# Designing a minibinder against an actinomycete PAP2 protein

The target was a phosphatidic acid phosphatase type 2 (PAP2)/haloperoxidase domain-containing protein from Actinomycetes.

Target sequence: MPSSSQALLRDVADRWSAWKAGPEWEADALVAIQSATHDVAGVLPTARVMSHVGEHALGWLGLSAAGALFDKHRRRQWCGLGTAALVAHAASVVLKRVVRRPRPHDERIVVGVSTPSNHSFPSSHATSTTATMAALAVLTGSSVPYVGAGAMMLSRMILGVHYPTDVTCGALVGVAAAKAVMPYFEG

Starting binder, 67 residues: DSEEEMEEMLEDLIKQIVKVFKKPMKINEDSDPDDVIKLAKEMIKLYKKAKKYEKEFEELEEEEEEQ

Here is the predicted structure of the unmutated complex.
Amino acid sequence: MPSSSQALLRDVADRWSAWKAGPEWEADALVAIQSATHDVAGVLPTARVMSHVGEHALGWLGLSAAGALFDKHRRRQWCGLGTAALVAHAASVVLKRVVRRPRPHDERIVVGVSTPSNHSFPSSHATSTTATMAALAVLTGSSVPYVGAGAMMLSRMILGVHYPTDVTCGALVGVAAAKAVMPYFEG
Amino acid sequence: DSEEEMEEMLEDLIKQIVKVFKKPMKINEDSDPDDVIKLAKEMIKLYKKAKKYEKEFEELEEEEEEQ
């Protein structure tokens, strides 16, 4: 008979394995999202454009550079935004290596873009975009940029490449990265 | 072996992020625009390296499973 500590460790391992496999409720959520959105004109093309821009080299670092070039008064904060995006992306790569969660594999889910690896957790697009939008919220003094973070999170699920927990945890990592980085650039 | 290679790539990525972190902090209102552009290019290059390592981690994991 296992001890109570051994029973607890086994339960945690079982829950971890079930989560990594993609629990039914997450697959069902993606199916529901796709059935609500795939027939709406412009949604899939828009999600694909967002995926391309969020491929990192053209999106958030480009925004950082443009802001730093054309908004001299806030140049340091624009550089901070790019730094936060880079740190957030690097954190997502580290987490992908450690967690190694497979991407959605349900027959009902349509995959709308290719990806560089099968590592689903966390969503790098959600992570770097949320870091960027959180930094932009600091820069503008407004929470409106978080709408863009939400839109990116949704686009990854519309495209069938990430589970809800991949994008939500990615967003949390992104906020953490921005909060860690931006104070060094506000002076 | 594959595990060592993956750890070396991770350490390299972390070291390069740390090394680059302070460069944007030196930019100010008086900086030459060419320095801003050069920094942006360096950051994009590092971003692409991180993406490349993500792909290579999967390849090395597949080799490890075949052993």

The site was mostly helical, with a hydrophobic stretch formed by the target's Leu61, Leu69, Leu86, Val94, Tyr184 and Phe185. Its polar residues included Arg75 and Arg76 at one end and Lys96, Arg97 and Arg100 at the other. The binder covered it with two helices and their connecting loop. All structures and effects described here were computed predictions of the interface, not measurements.

## Mutant 1: I44V

The binder's Ile44, in the second helix, rested against the target's Leu61. Shortening it to valine had a neutral predicted effect, and the starting design was kept. Valine still reached Leu61, so the extra carbon of isoleucine probably added little.

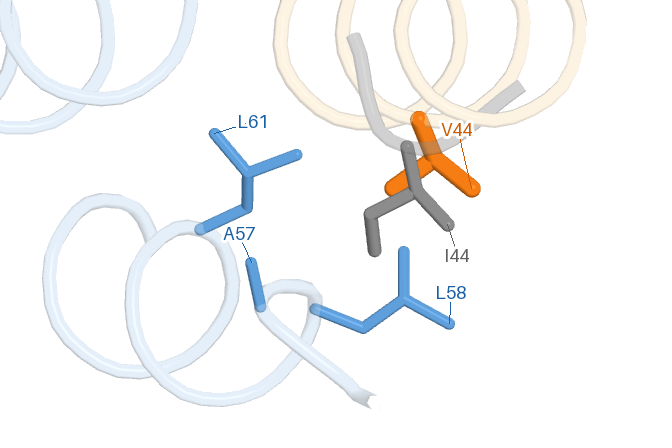
I44V beside the target's Ala57, Leu58 and Leu61, with the old side chain gray, the new one orange and target residues blue. Throughout, dashed lines are the polar contacts of just the one model drawn; some don't hold up in repeat predictions, and the text doesn't count them.

## Mutant 2: K51D

Further along that helix, Lys51 formed a salt bridge with the target's Glu55. Reversing its charge was expected to help greatly, and this mutant became the best design so far.

Asp51 gave up the salt bridge and hydrogen-bonded to the target's His89. A short carboxylate can accept a hydrogen bond from histidine with little flexibility to lose, which may have been worth more than an ion pair made by a long, mobile lysine.

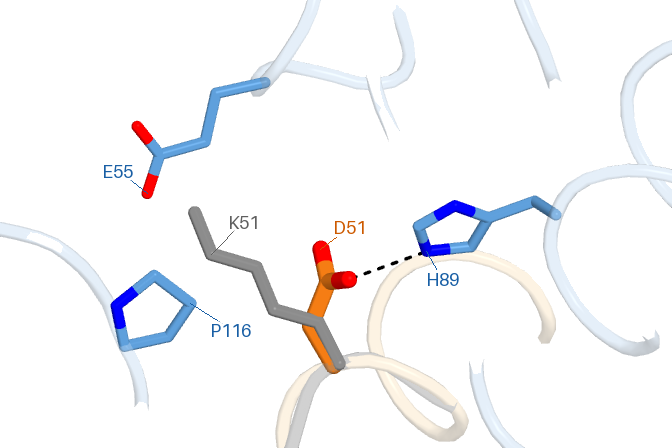
K51D with the target's Glu55, His89 and Pro116.

## Mutant 3: D1G

Asp1, at the binder's N-terminus, had no lasting contact with the target. Glycine there was expected to make no real difference and was not kept. It made no steady contact either, and although a few interactions elsewhere dropped out, the position appeared to lie outside the interface.

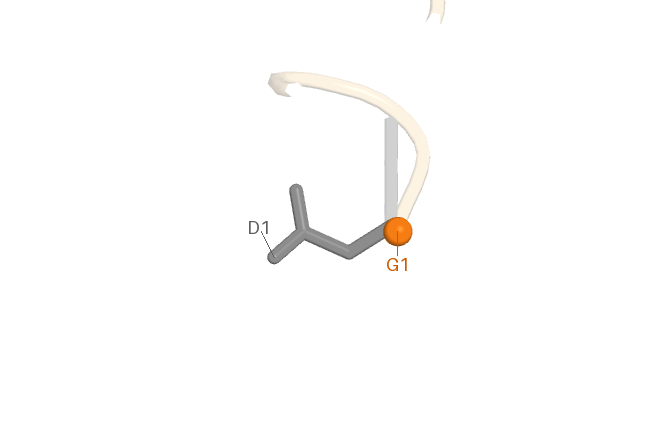
D1G, with no target residue near enough to be drawn.

## Mutant 4: I27E and K55E

Ile27, in the binder's loop, lay against the target's Arg75 and Cys79 and made a backbone hydrogen bond to Arg76. The binder's Lys55 touched the target's Pro116. The predicted effect of turning both into glutamate was strongly negative, so the pair was discarded.

Glu55 of the binder still touched Pro116, but Glu27 only grazed the target's Arg76, and the binder's Phe21, Met25 and Glu29 each lost some packing. Isoleucine had probably helped seat the loop in a way that a charged side chain could not, even with arginines nearby. Neither change was tested alone, however.

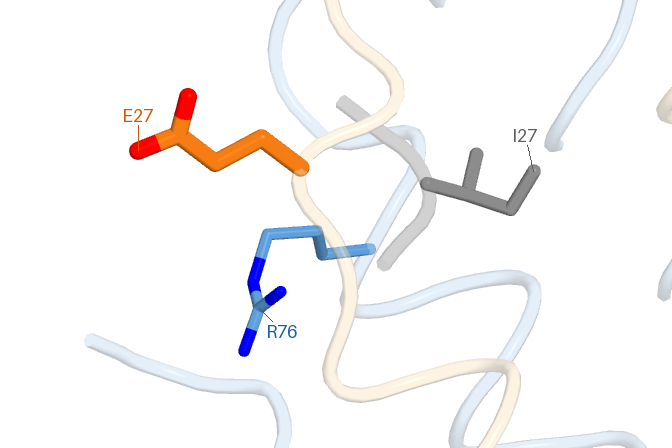
I27E near the target's Arg76, with the old binder superimposed on the new pose.

## Mutant 5: E3D and E61R

Glu3 in the binder's first helix and Glu61 in its second both formed salt bridges with the target's Arg97 and Arg100. Glu61 also hydrogen-bonded to the target's His119. Together, these changes were expected to hurt, and they were dropped.

Asp3 held on to Arg97 only, while Arg61 lost its salt bridges and just brushed Asn118 and His119. Placing a positive charge beside the target's arginines was the likelier problem, though shortening Glu3 may have contributed.

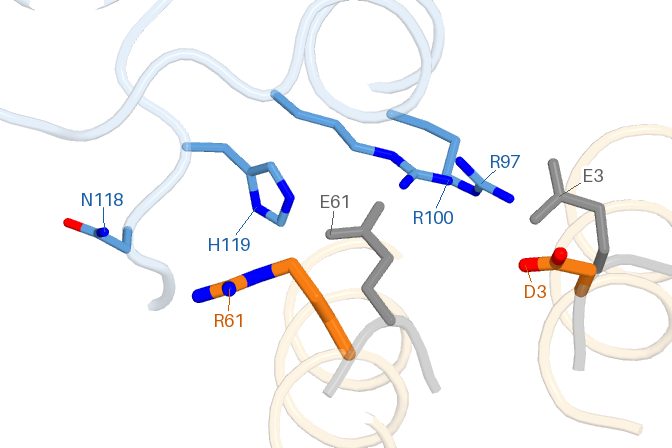
E61R and E3D with the target's Arg97, Arg100, Asn118 and His119.

## Mutant 6: P24A and Y47S

Pro24, late in the binder's first helix, touched the target's Phe185. Tyr47, in the second, spread across the target's Ala57, Leu61, Leu86 and His89. The predicted effect was positive, and this mutant, which retained K51D, became the best design so far.

Ala24 kept the Phe185 contact. Ser47 traded the ring's packing for a hydrogen bond to the backbone of the target's His56. The binder's Lys48 and Asp51 now touched that histidine too, with Asp51 hydrogen-bonding to it. Removing the bulky ring may have let these polar groups meet, but alanine also suits a helix better than proline, so the credit could not be divided.

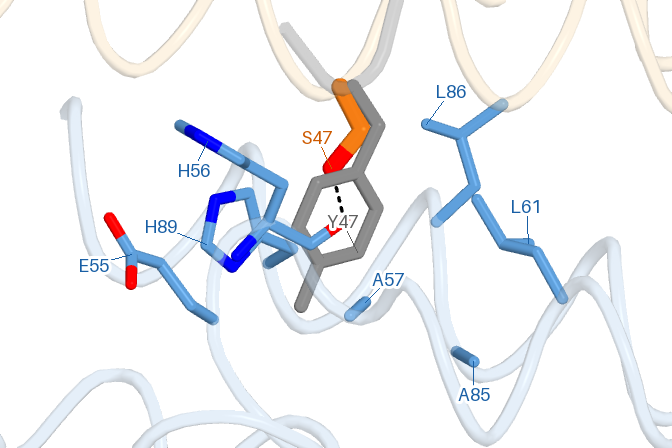
Y47S among the target's His56, Ala57, Leu61, Leu86 and His89.

## Mutant 7: L10I

Leu10, in the first helix, packed against the target's Val94. Its isomer was expected neither to help nor to hurt, and leucine stayed. Ile10 only skimmed Val94 and Arg97, while the binder's Leu13 picked up the target's Ala90, perhaps offsetting the looser fit.

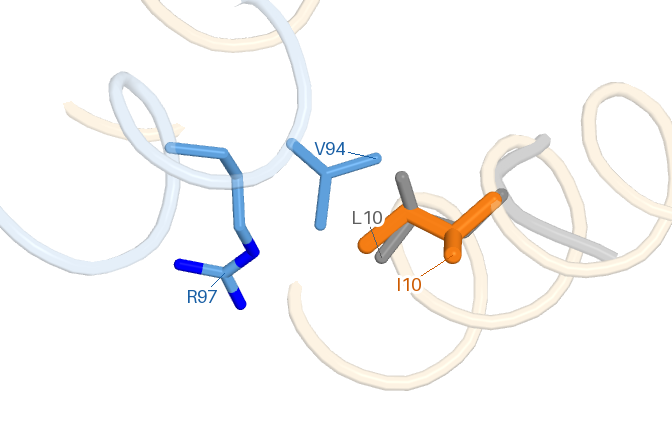
L10I next to the target's Val94 and Arg97.

## Mutant 8: M43W

The binder's Met43 sat in the middle of the site, against the target's Leu61, Gly82, Thr83 and Leu86. With tryptophan, the predicted effect was negligible, and the change was not adopted.

The larger ring reached the target's Ser64 and Cys79 but left Thr83, and the binder's Ile17 and Val36 lost some packing. There seemed to be room for bulk here, with new contacts merely replacing old ones.

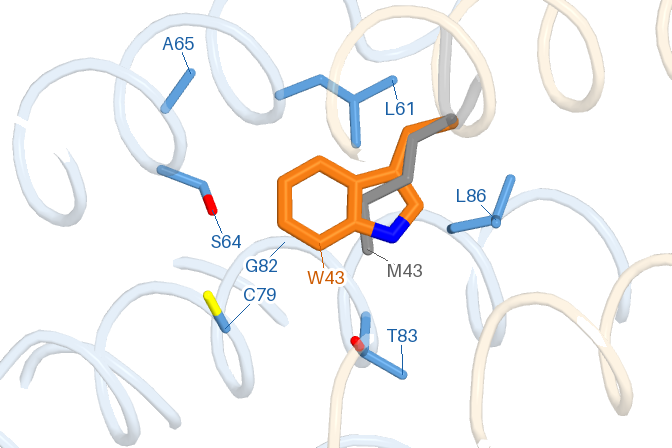
M43W with the target's Leu61, Ser64, Cys79, Gly82, Thr83 and Leu86.

## Mutant 9: F21W and E58Y

The binder's Phe21 nestled among the target's Thr83, Val181, Tyr184 and Phe185. Its Glu58 lay against the target's Ser117 and Asn118, hydrogen-bonding to the latter's backbone. The pair had a neutral predicted effect and was set aside.

Trp21 added the target's Val87, and Tyr58 added His119 while giving up the hydrogen bond. The binder's Ile17 slipped off the target's Leu86, so the wider coverage may have come at a cost elsewhere.

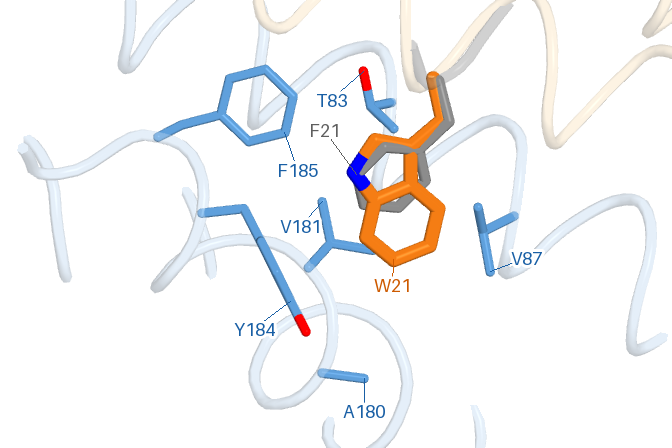
F21W among the target's Thr83, Val87, Val181, Tyr184 and Phe185.

## Mutant 10: I37R and F57Y

In the second helix, Ile37 touched the target's Leu69 and Phe57 leaned on its Arg97. These changes were expected to matter little, and neither was carried forward.

Arg37 still touched Leu69, presumably through its aliphatic stem. Tyr57 added a hydrogen bond to the target's Arg100. The binder's Tyr53 also engaged Arg97, while its Glu3 and Met6 let go, suggesting an even exchange of partners.

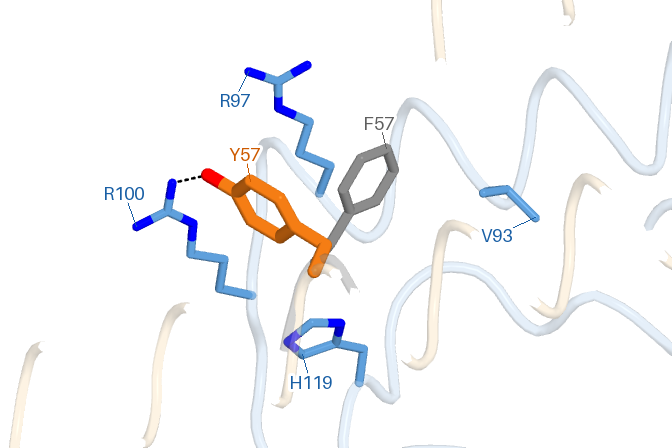
F57Y with the target's Val93, Arg97, Arg100 and His119.

## Mutant 11: E58A

This change removed the binder side chain that met the target's Ser117 and Asn118. The predicted effect was essentially nil, and glutamate was retained. Ala58 lost the hydrogen bond and hardly reached Ser117 and His119. As tyrosine had also been tolerated, that bond probably contributed little.

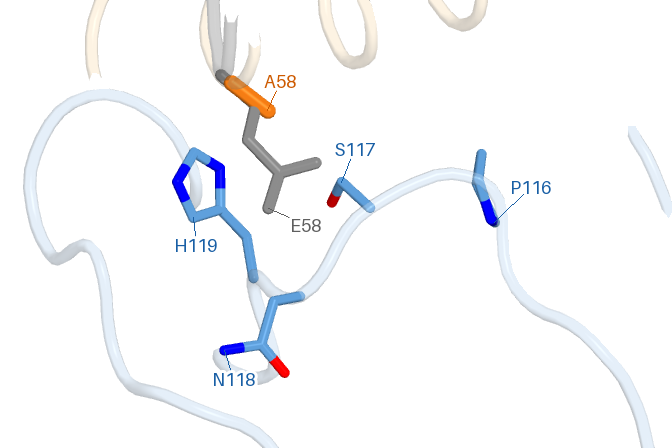
E58A beside the target's Pro116, Ser117, Asn118 and His119.

## Mutant 12: V36A and I44V

The binder's Val36 packed against the target's Ala68, Leu69 and Arg75, and its Ile44 against Leu58 and Leu61. Trimming both was expected to be neutral, leaving the best design so far in place.

Val44 kept both leucines, whereas Ala36 made only glancing contact with the target's Ala68 and Cys79. Contacts also rearranged around the target's Arg97, but they did not clearly explain why the lost packing cost so little.

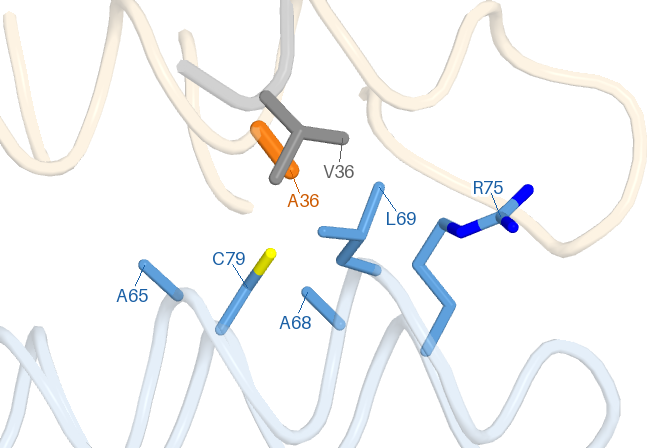
V36A with the target's Ala68, Leu69, Arg75 and Cys79.

## Mutant 13: M6F

Met6, early in the first helix, lay along the target's Arg97. Phenylalanine had no appreciable predicted effect and was not kept. It packed on the same arginine, suggesting that either nonpolar side chain could cover it.

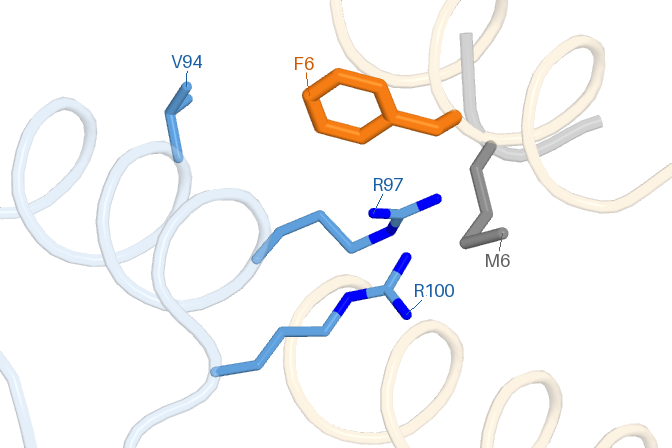
M6F near the target's Val94, Arg97 and Arg100.

## Mutant 14: E3I and F21D

The binder's Glu3 paired with the target's Arg97, while its Phe21 occupied the patch around Val181, Tyr184 and Phe185. The combined predicted effect was neutral, and both original residues stayed.

Ile3 had no stable contact, but the binder's Glu61 took up a salt bridge with Arg97, possibly compensating. That tolerance pointed to E61R as the likelier culprit in mutant 5. Asp21 touched only the target's Thr83, and the contacts did not explain why losing the ring was tolerated.

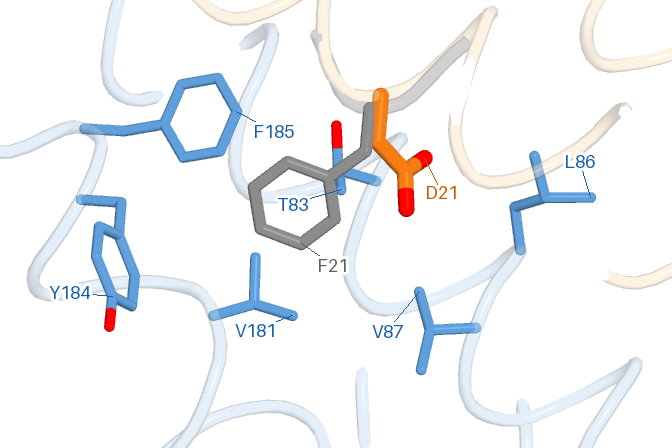
F21D with the target's Thr83, Val181, Tyr184 and Phe185.

## Mutant 15: E3I and F21M

The same Arg97 salt bridge and aromatic packing were altered here, with methionine at binder position 21. This pair was expected to leave things much as they were, and it was not adopted.

Met21 retained the target's Thr83, Tyr184 and Phe185. Ile3 again made no lasting contact, and the binder's Glu61 switched its salt bridge from Arg100 to Arg97. Position 21 seemed permissive, although every variant there had come with a second change.

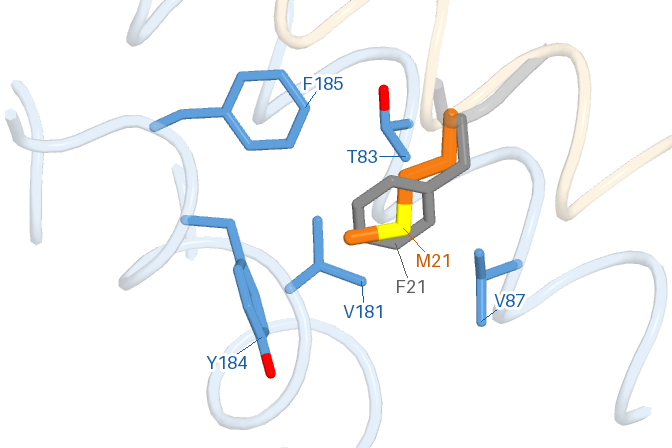
F21M among the target's Thr83, Val181, Tyr184 and Phe185.

## Mutant 16: E29Y

Glu29, in the binder's loop, made a backbone hydrogen bond to the target's Arg75. The predicted effect of tyrosine was negligible, so it was passed over. The bond survived and the ring added packing on the target's Lys72, suggesting that the main chain mattered more here than the side chain.

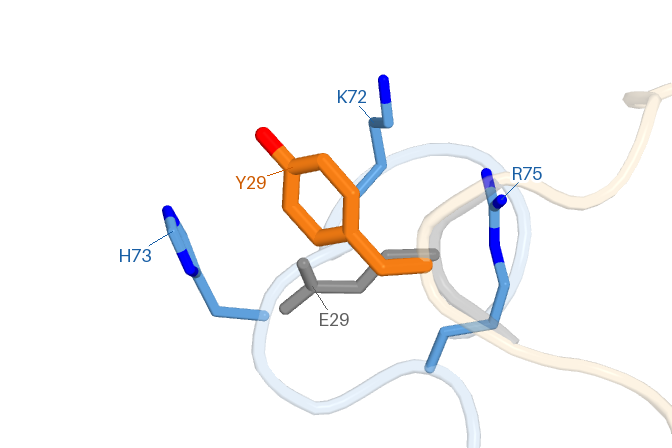
E29Y beside the target's Lys72, His73 and Arg75.

## Mutant 17: E29D and F57E

The binder's Glu29 held the target's Arg75 through a backbone bond, and its Phe57 rested on Arg97. These changes were expected to make little difference and were not kept.

Asp29 preserved the backbone bond. Glu57 formed salt bridges with Arg97 and Arg100, but the binder's Met6, Ile17 and Val36 lost some packing, which may have cancelled any benefit.

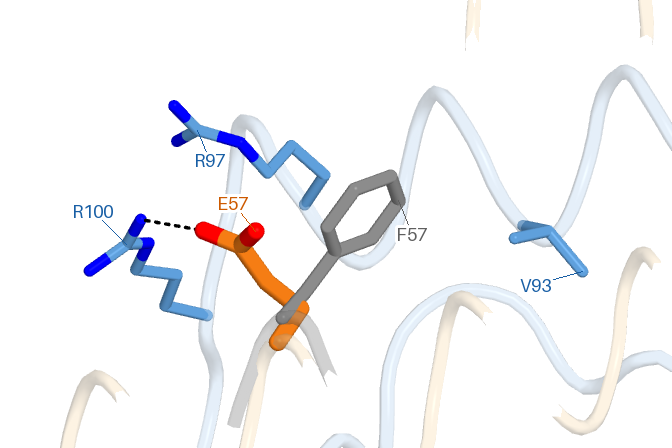
F57E with the target's Val93, Arg97 and Arg100.

## What this target wants from a binder

The best design overall was mutant 6, carrying P24A, Y47S and K51D. Its predicted interface was confidently modelled and far better than the starting one.

Final sequence: DSEEEMEEMLEDLIKQIVKVFKKAMKINEDSDPDDVIKLAKEMIKLSKKADKYEKEFEELEEEEEEQ

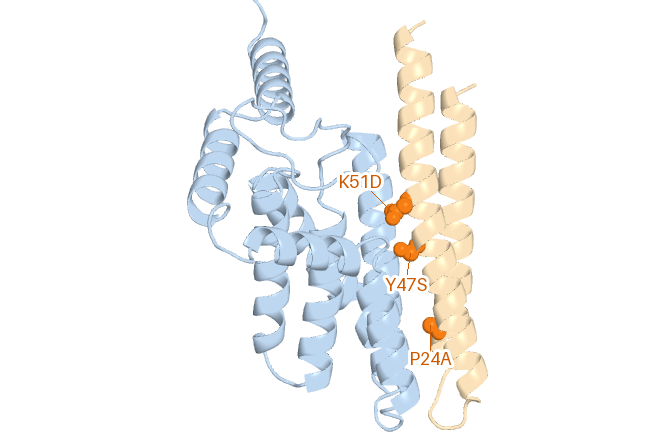
The whole final complex, with the target pale blue, the binder pale orange and the side chains that differ from the start as orange spheres.

The predictions favored short polar side chains facing the target's His56 and His89. Aspartate at binder position 51 had the clearest support, and serine at 47 helped when paired with alanine at 24.

They also favored keeping hydrophobic Ile27 in the binder's loop, where backbone hydrogen bonds gripped the target's Arg75 and Arg76, and acidic Glu61 facing the target's Arg97 and Arg100. Glutamate at 27 and arginine at 61 looked best avoided, though both were tested only in pairs.

The binder's Ile17, Met25, Met43 and Leu46 supplied nonpolar packing and its Glu54 paired with the target's Lys96, but of these only Met43 was varied. Binder positions such as 21, 29, 57 and 58 accepted quite different side chains, and adding bulk or salt bridges there brought no predicted gain.